The target was a bacterial DUF952 domain-containing protein, possibly a single domain of a larger chain. Its binding site consisted mostly of loops, with contributions from helices and strands, and the binder was a nanobody (VHH).

Target sequence: MATIFHLLPAADWAAAQGMDEYAAESLESEGFIHCSKDHPQVVEVANRLFSGRDDMLVLELDVDRLVSPIKDEAARSGTVYPHIYGMINTDAVIEVLGLTTGEDGQFDALISG

Starting nanobody sequence: QVQLVESGGGVVQPGRSLRLSCAASGFTVSSALMGWYRQAPGKQRELVATISNGSGKTNYADSVKGRFTISRDNSKNTMYLQMNSLKPEDTAVYYCAARIIGKGDDAEDYWGQGTQVTVSS

Modelled complex:
Amino acid sequence: MATIFHLLPAADWAAAQGMDEYAAESLESEGFIHCSKDHPQVVEVANRLFSGRDDMLVLELDVDRLVSPIKDEAARSGTVYPHIYGMINTDAVIEVLGLTTGEDGQFDALISG
Amino acid sequence: QVQLVESGGGVVQPGRSLRLSCAASGFTVSSALMGWYRQAPGKQRELVATISNGSGKTNYADSVKGRFTISRDNSKNTMYLQMNSLKPEDTAVYYCAARIIGKGDDAEDYWGQGTQVTVSS
């Protein structure tokens, strides 16, 4: 089972409860939803873009259940990220994960909720 | 275009207070990870305090905990550093910094020009 991961504020996921589809703000502003290929990539993004937050969640998505197209695209750094070109159907979410922090206050792992 | 302009530095006696301001333009302060850094002569630049994007959670270097307070005022698009109980060891150039989420999966870092704080008798 192939999976990808989407980092989002907990409030955004709470607002999606009971809905069939979820759209991150980036879908309107950039044309796609940002994802990560694995746990280490999610953790790196969380530390680089969302350092200090205590209100973030990670959706684990089943690639075979997603109805929107996925493109693997390189960022300016050259690192390749999966991007979802459309809304996320919520029945593709197989788990909602949290982030843990290490002794230095940096995010270090994902954890099952 | 993004700009960060620090103000409020000066020369003060030990035990006194100063308030630094960082006026931001070209972005909304609540959308960026923002912080204060300082650099004393002959030393590496060090983190003093941060305030997270969105939630505004604060973190402090151990050397300033309980004495310094970082805050932001979204209506004035300005970040502050309240520095109480100043010590000679706090003497440094203080820099405002912002990390802004760019397009794609990238981040952009911006720095102010710095403001001098001197604590001496």
């Amino acid at each position: 089972m192939a999976t990808i991961f989407h980092l989002l504020p907990a409030a955004d996921w709470a607002a999606a409860q009971g809905m069939d589809e979820y759209a991150a703000e980036s879908l309107e502003s950039e044309g796609f939803i940002h994802c990560s290929k694995d746990h280490p990539q999610v953790v790196e993004v969380a530390n680089r873009l969302f350092s200090g937050r205590d209100d973030m969640l990670v959706l684990e998505l089943d690639v075979d259940r997603l109805v929107s197209p996925i493109k693997d695209e390189a960022a300016r750094s050259g690192t390749v990220y999966p991007h979802i070109y459309g809304m996320i159907n919520t029945d593709a979410v197989i788990e909602v994960l949290g982030l843990t922090t290490g002794e230095d206050g940096q995010f270090d792992a994902l954890i099952s909720g | 275009q993004v700009q960060l302009v620090e103000s409020g530095g000066g020369v003060v006696q030990p035990g006194r207070s100063l308030r630094l301001s960082c006026a931001a333009s070209g972005f909304t302060v609540s959308s960026a990870l923002m912080g204060w850094y300082r650099q004393a002569p002959g030393k590496q630049r060090e983190l003093v305090a941060t305030i997270s994007n969105g939630s505004g959670k604060t973190n402090y270097a151990d050397s300033v905990k309980g004495r310094f307070t970082i805050s932001r005022d979204n209506s004035k698009n300005t970040m502050y550093l309240q520095m109480n109980s100043l010590k000679p060891e706090d003497t440094a150039v203080y820099y405002c910094a912002a990390r802004i989420i760019g397009k794609g999966d990238d981040a952009e870092d911006y720095w102010g020009q710095g403001t001098q704080v001197t604590v001496s008798s």

All structures and all effects on binding were computed rather than measured. In the starting model, the nanobody's second complementarity-determining region (CDR2) lay along the target segment from Leu49 to Asp54. CDR3 reached target Leu49 and Phe50, the polar group of Glu30, His34, Tyr81 and His83, and the basic residues Arg48 and Arg76.

The first step was S52L in CDR2, and predicted binding went sharply downward. Binder Ser52 had rested against target Gly52, whereas the leucine variant could not be placed reliably on the target. Such a close approach to the target backbone probably left little room for a larger side chain.

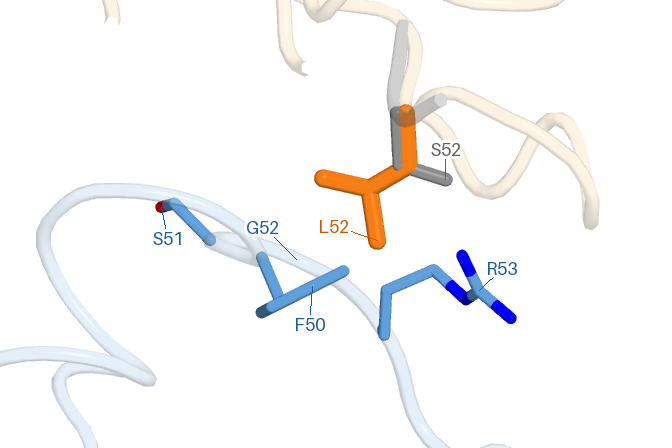
S52L laid onto the earlier pose near target Gly52 and Arg53, with the old side chain gray, the new one orange and target residues blue. Each close-up shows one of several predicted models, with close polar atoms joined by dashes; the description keeps to bonds found in a majority of the models.

Under L33I in CDR1, the predicted affinity moved upward. Binder Leu33 had only grazed target Ser51, but isoleucine packed against Leu49, Phe50 and Ser51. The two side chains are the same size, so branching nearer the backbone apparently fitted this partly hydrophobic surface better. The edit was kept.

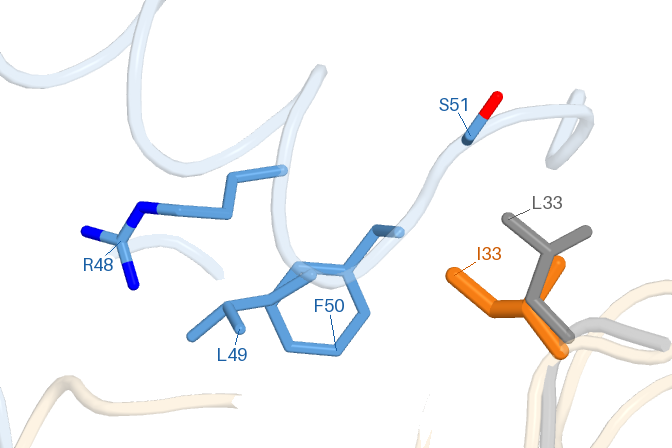
L33I beside target Leu49, Phe50 and Ser51.

Introducing N53M into the best design so far greatly decreased its predicted affinity. Binder Asn53 had hydrogen-bonded to target Arg53 and the backbone of Leu49. Methionine lacks the amide that supplied the side-chain bonds, which may explain why no dependable complex emerged.

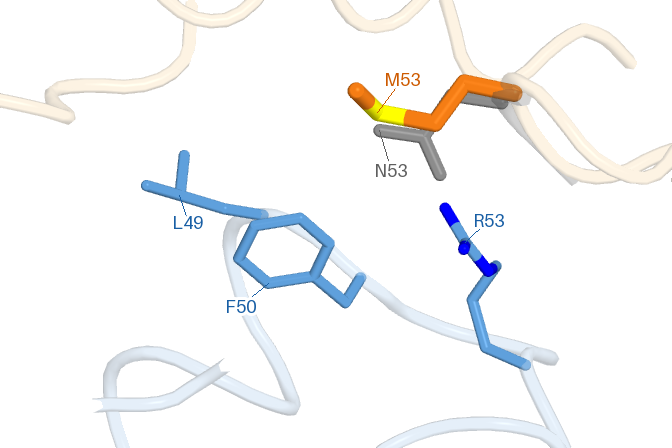
N53M laid onto the earlier pose, with target Leu49, Phe50 and Arg53.

Together, I33L and D105Y left the nanobody a far weaker predicted binder, with no settled position on the target. One edit undid the earlier gain. The other removed binder Asp105, which had hydrogen-bonded to target His34 and His83, leaned on Tyr81 and bonded through its backbone to Arg48. Tyrosine may have been too bulky there, although its effect was not isolated.

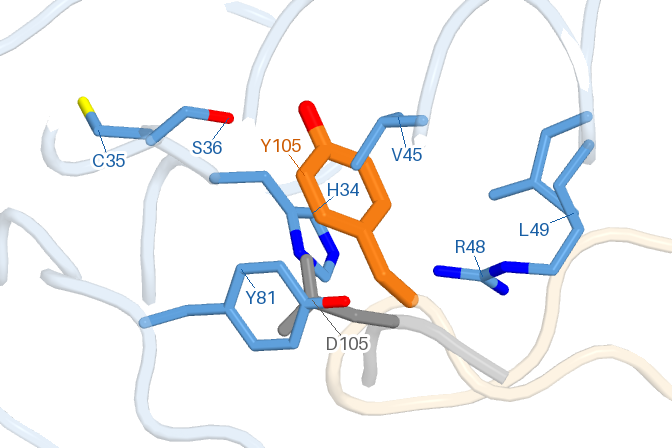
D105Y among target His34, Arg48, Leu49 and Tyr81.

For D106G in CDR3, the direction of predicted binding was steeply downward. Binder Asp106 had lain against target Arg76, and the glycine variant had no well-defined binding mode. Losing a negative charge beside arginine, loosening the loop, or both could have been responsible.

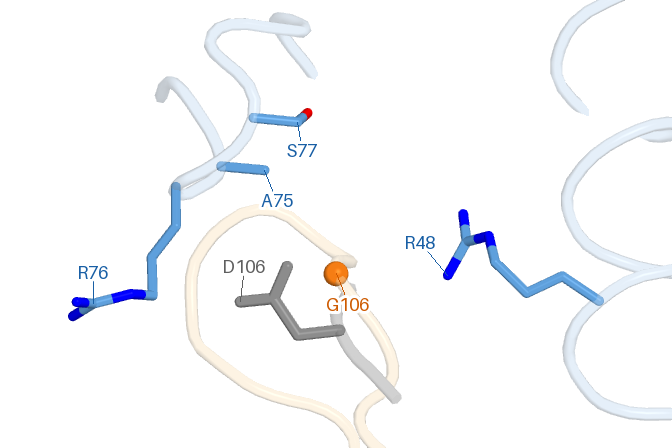
D106G near target Ala75, Arg76 and Ser77.

Under E108D, the computed affinity rose. Binder Asp108 preserved the salt bridge that glutamate had made with target Arg76, and binder Ala107 gained a backbone hydrogen bond to the same arginine. The shorter acid plausibly drew the loop closer. Asp108 was carried forward with Ile33.

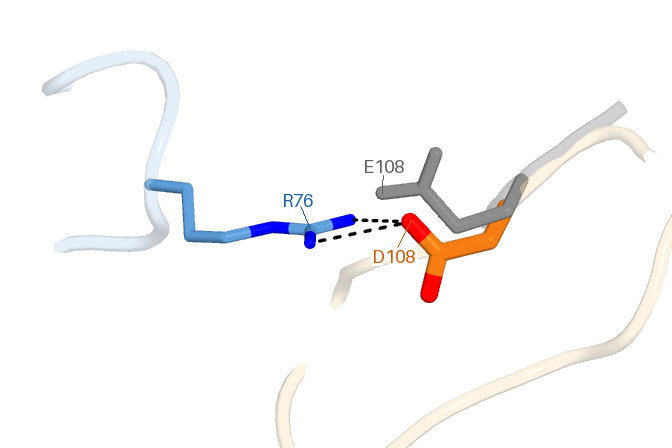
E108D beside target Arg76.

Introducing N53W, S55K, K57F and D105N together decreased the predicted affinity severely, and the model gave no trustworthy complex. In the binder, these edits removed the Asn53 amide, placed a positive charge near target Arg53, took away the Lys57 salt bridge to target Asp54 and neutralized the acid facing the target histidines. Any of them could have contributed.

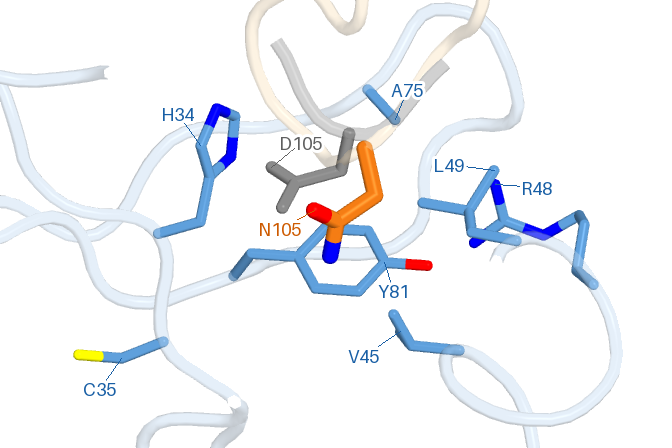
D105N with target His34, Arg48 and Tyr81.

S55G left the nanobody a much weaker binder in the prediction, without a reliable placement. Binder Ser55 had only brushed target Arg53 and Asp55, so the contacts did not explain the loss. One possibility is that glycine, between binder Gly54 and Gly56, made CDR2 too flexible.

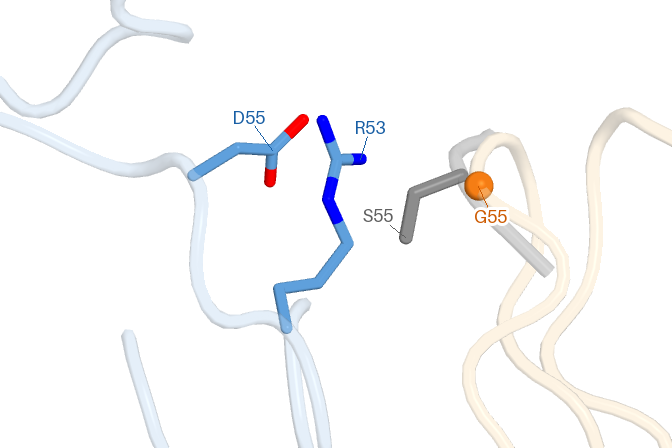
S55G laid onto the earlier pose, near target Arg53 and Asp55.

The next step combined S52N, R99K, I101P and A107F, and predicted binding fell steeply. Beforehand, binder Ser52 had rested on target Arg53, Arg99 had skimmed target Arg48, Ile101 had covered target Leu49 and Phe50, and the Ala107 backbone had bonded to target Arg76. Afterward no clear arrangement was found. Proline may have distorted CDR3, or the larger residues may have crowded the interface.

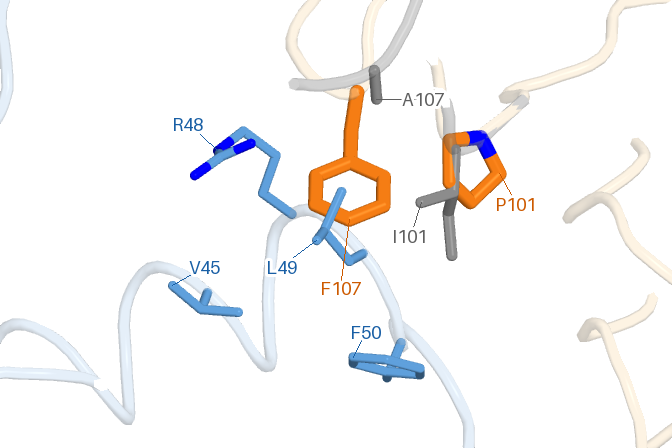
A107F and I101P laid onto the earlier pose, with target Arg48, Leu49 and Phe50.

Under G54Y, S55R, G104A and D105Y, the modelled affinity dropped far below that of the best design so far, and the binder's position became uncertain. Binder Gly54 and Ser55 had made only glancing contacts, but the Gly104 backbone had hydrogen-bonded to target Glu30 and His34, next to the Asp105 network. Every edit added bulk, so crowding was a plausible shared cause.

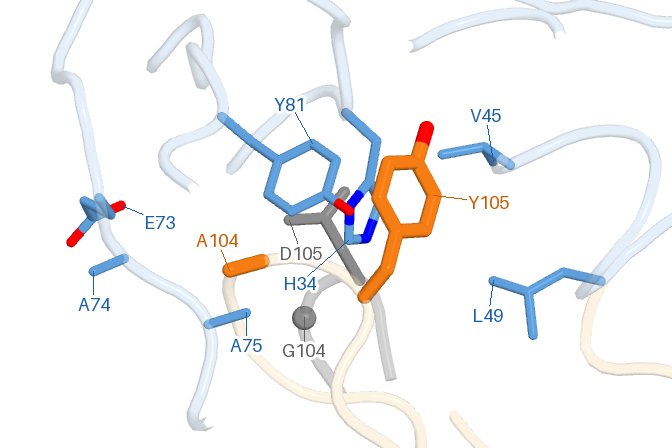
D105Y and G104A near target His34, Ala75 and Tyr81.

Introducing S55T increased the predicted affinity. Like serine, binder Thr55 made only marginal contact with target Arg53 and Asp55, so the contacts offered no explanation. A branched side chain may have steadied the loop, which would also fit the loss seen with glycine. Thr55 joined the best design so far.

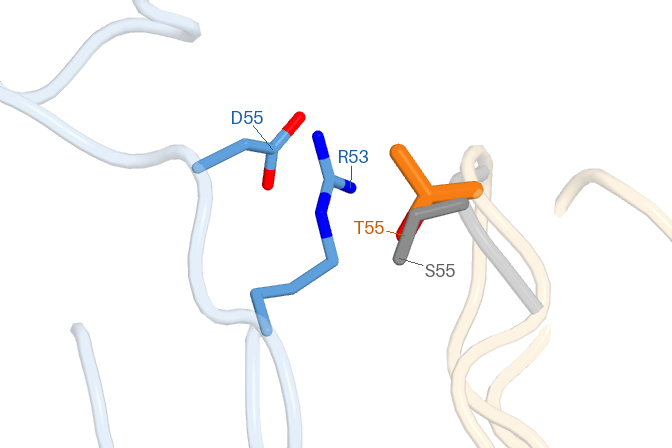
S55T beside target Arg53 and Asp55.

D105G left the nanobody a far poorer predicted binder, with no convincing fit to the site. Glycine removed the side chain that had bonded to target His34 and His83 and lain against Tyr81. Because this edit came alone, it pointed directly to the importance of binder position 105, probably as an anchor for CDR3.

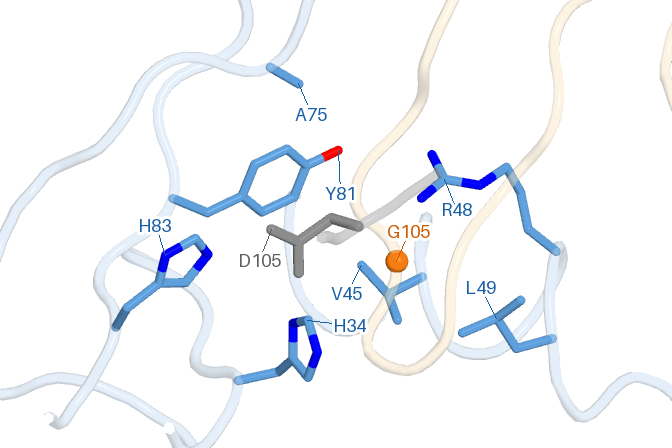
D105G with target His34, Tyr81 and His83.

For D106E with A107E, the computed change in binding was strongly downward. Binder Asp106 had by then nestled against target Ala75 and Arg76, making a salt bridge to the arginine and a hydrogen bond to its backbone. The backbone of binder Ala107 had also bonded to that arginine. The variant could not be positioned with confidence, which suggested that extra negative charge was no substitute for fit.

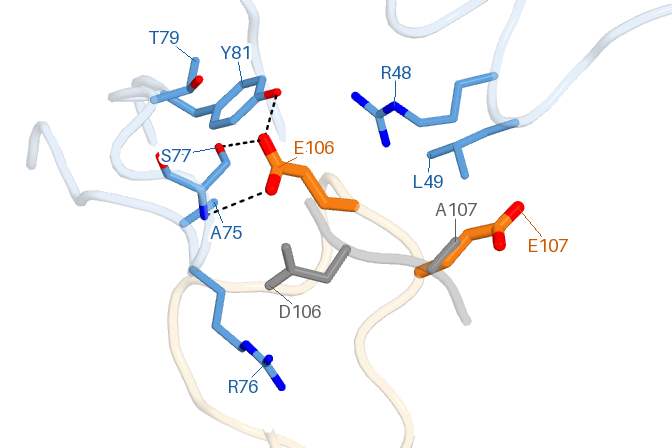
D106E and A107E near target Arg48, Ala75 and Arg76.

Under D105E and A107Q, the predicted affinity moved upward. Binder Glu105 kept the bonds to target His34, His83 and Arg48 and the contact with Tyr81, while adding packing against both histidines. Binder Gln107 kept the backbone bond to target Arg76 and also lay against Arg48. The added packing may have outweighed the loss of the bond from binder Gly104 to target His34, although neither edit could be credited alone. Both were kept.

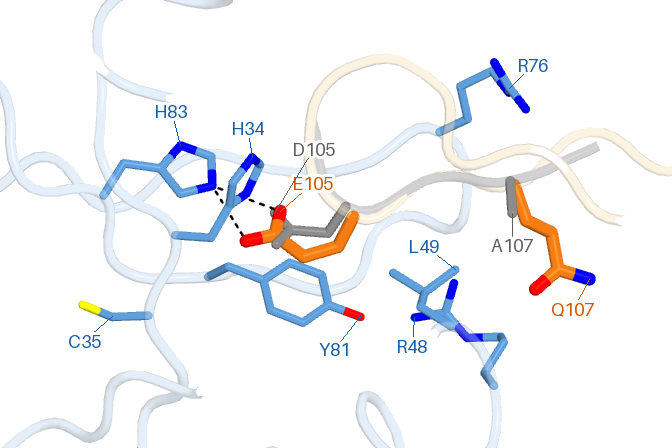
D105E and A107Q among target His34, Arg48, Arg76, Tyr81 and His83.

Introducing T55S, I100V, I101M and Q107A increased the computed affinity. Binder position 55 stayed peripheral, and position 100 had no stable target contact before or after. Binder Met101 touched target Leu49 but, unlike isoleucine, not Phe50. Binder Ala107 kept its backbone bond but gave up the packing on target Arg48, and Glu105 no longer packed against target His34. These contacts did not account for the gain. All four edits were carried forward.

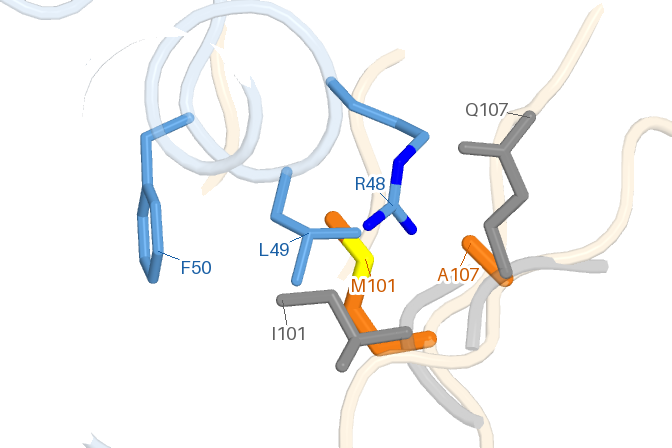
Q107A and I101M beside target Arg48, Leu49 and Phe50.

D108I left the nanobody a much weaker predicted binder. The salt bridge from binder Asp108 to target Arg76 gave way to a faint contact. Hydrogen bonds from binder Ala107 to target Arg76 and from binder Arg99 to the target Arg48 backbone also disappeared, and binder Glu105 shifted its packing from target His83 to His34. The charge pair therefore seemed to help position much of CDR3.

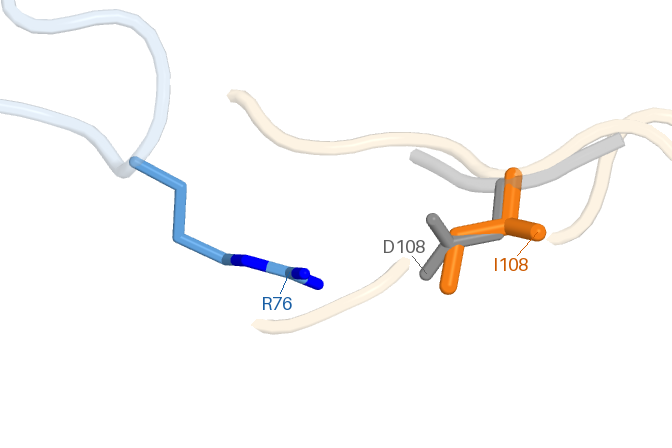
D108I beside target Arg76.

For G54D, the direction of predicted binding was sharply downward. Binder Gly54 had lightly touched target Arg53, whereas aspartate made no lasting contact. Binder Asn53 lost its bond to the target Leu49 backbone, and binder Ile33 lost its packing on target Phe50 and Ser51. Glycine may have permitted a turn in CDR2 that held these neighbours against the target.

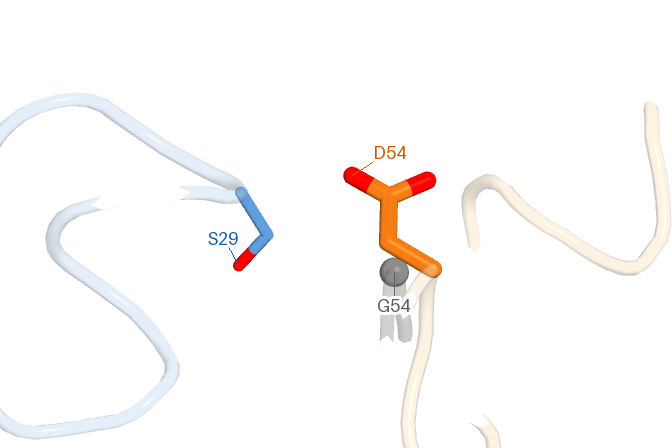
G54D, with the old binder laid onto the new pose and target Ser29 drawn.

The best design overall was therefore the one produced by T55S, I100V, I101M and Q107A. It differed from the start by L33I, I100V, I101M, D105E and E108D, since positions 55 and 107 had returned to their original residues. It was predicted to bind far better than the start, through a confidently modelled interface.

Final nanobody sequence: QVQLVESGGGVVQPGRSLRLSCAASGFTVSSAIMGWYRQAPGKQRELVATISNGSGKTNYADSVKGRFTISRDNSKNTMYLQMNSLKPEDTAVYYCAARVMGKGEDADDYWGQGTQVTVSS

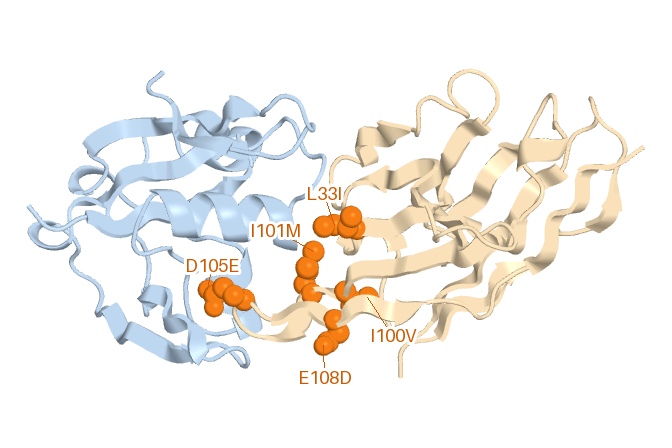
The whole final complex, with the target pale blue, the binder pale orange and side chains that differ from the start as orange spheres.

For this target, the predictions favored an acidic CDR3 with carefully matched side-chain lengths. Binder position 105 called for a carboxylate facing target His34 and His83, with glutamate in the best designs. Target Arg76 was best served by binder Asp106 and Asp108, aided by the backbone of residue 107. Binder Arg99 and Gly104 added hydrogen bonds to target Arg48 and Glu30, respectively. Around target Leu49 and Phe50, the favored designs offered hydrophobic side chains: isoleucine at binder position 33, and methionine or isoleucine at 101.

In CDR2, the predictions favored a small Ser52, the hydrogen-bonding amide of Asn53, glycine at 54 and serine or threonine at 55, with Lys57 resting on target Asp54. They argued against large hydrophobic residues at binder positions 52 and 53, aspartate at 54, glycine at 55, 105 or 106, and exchanging the acid at 108 for a hydrophobic side chain.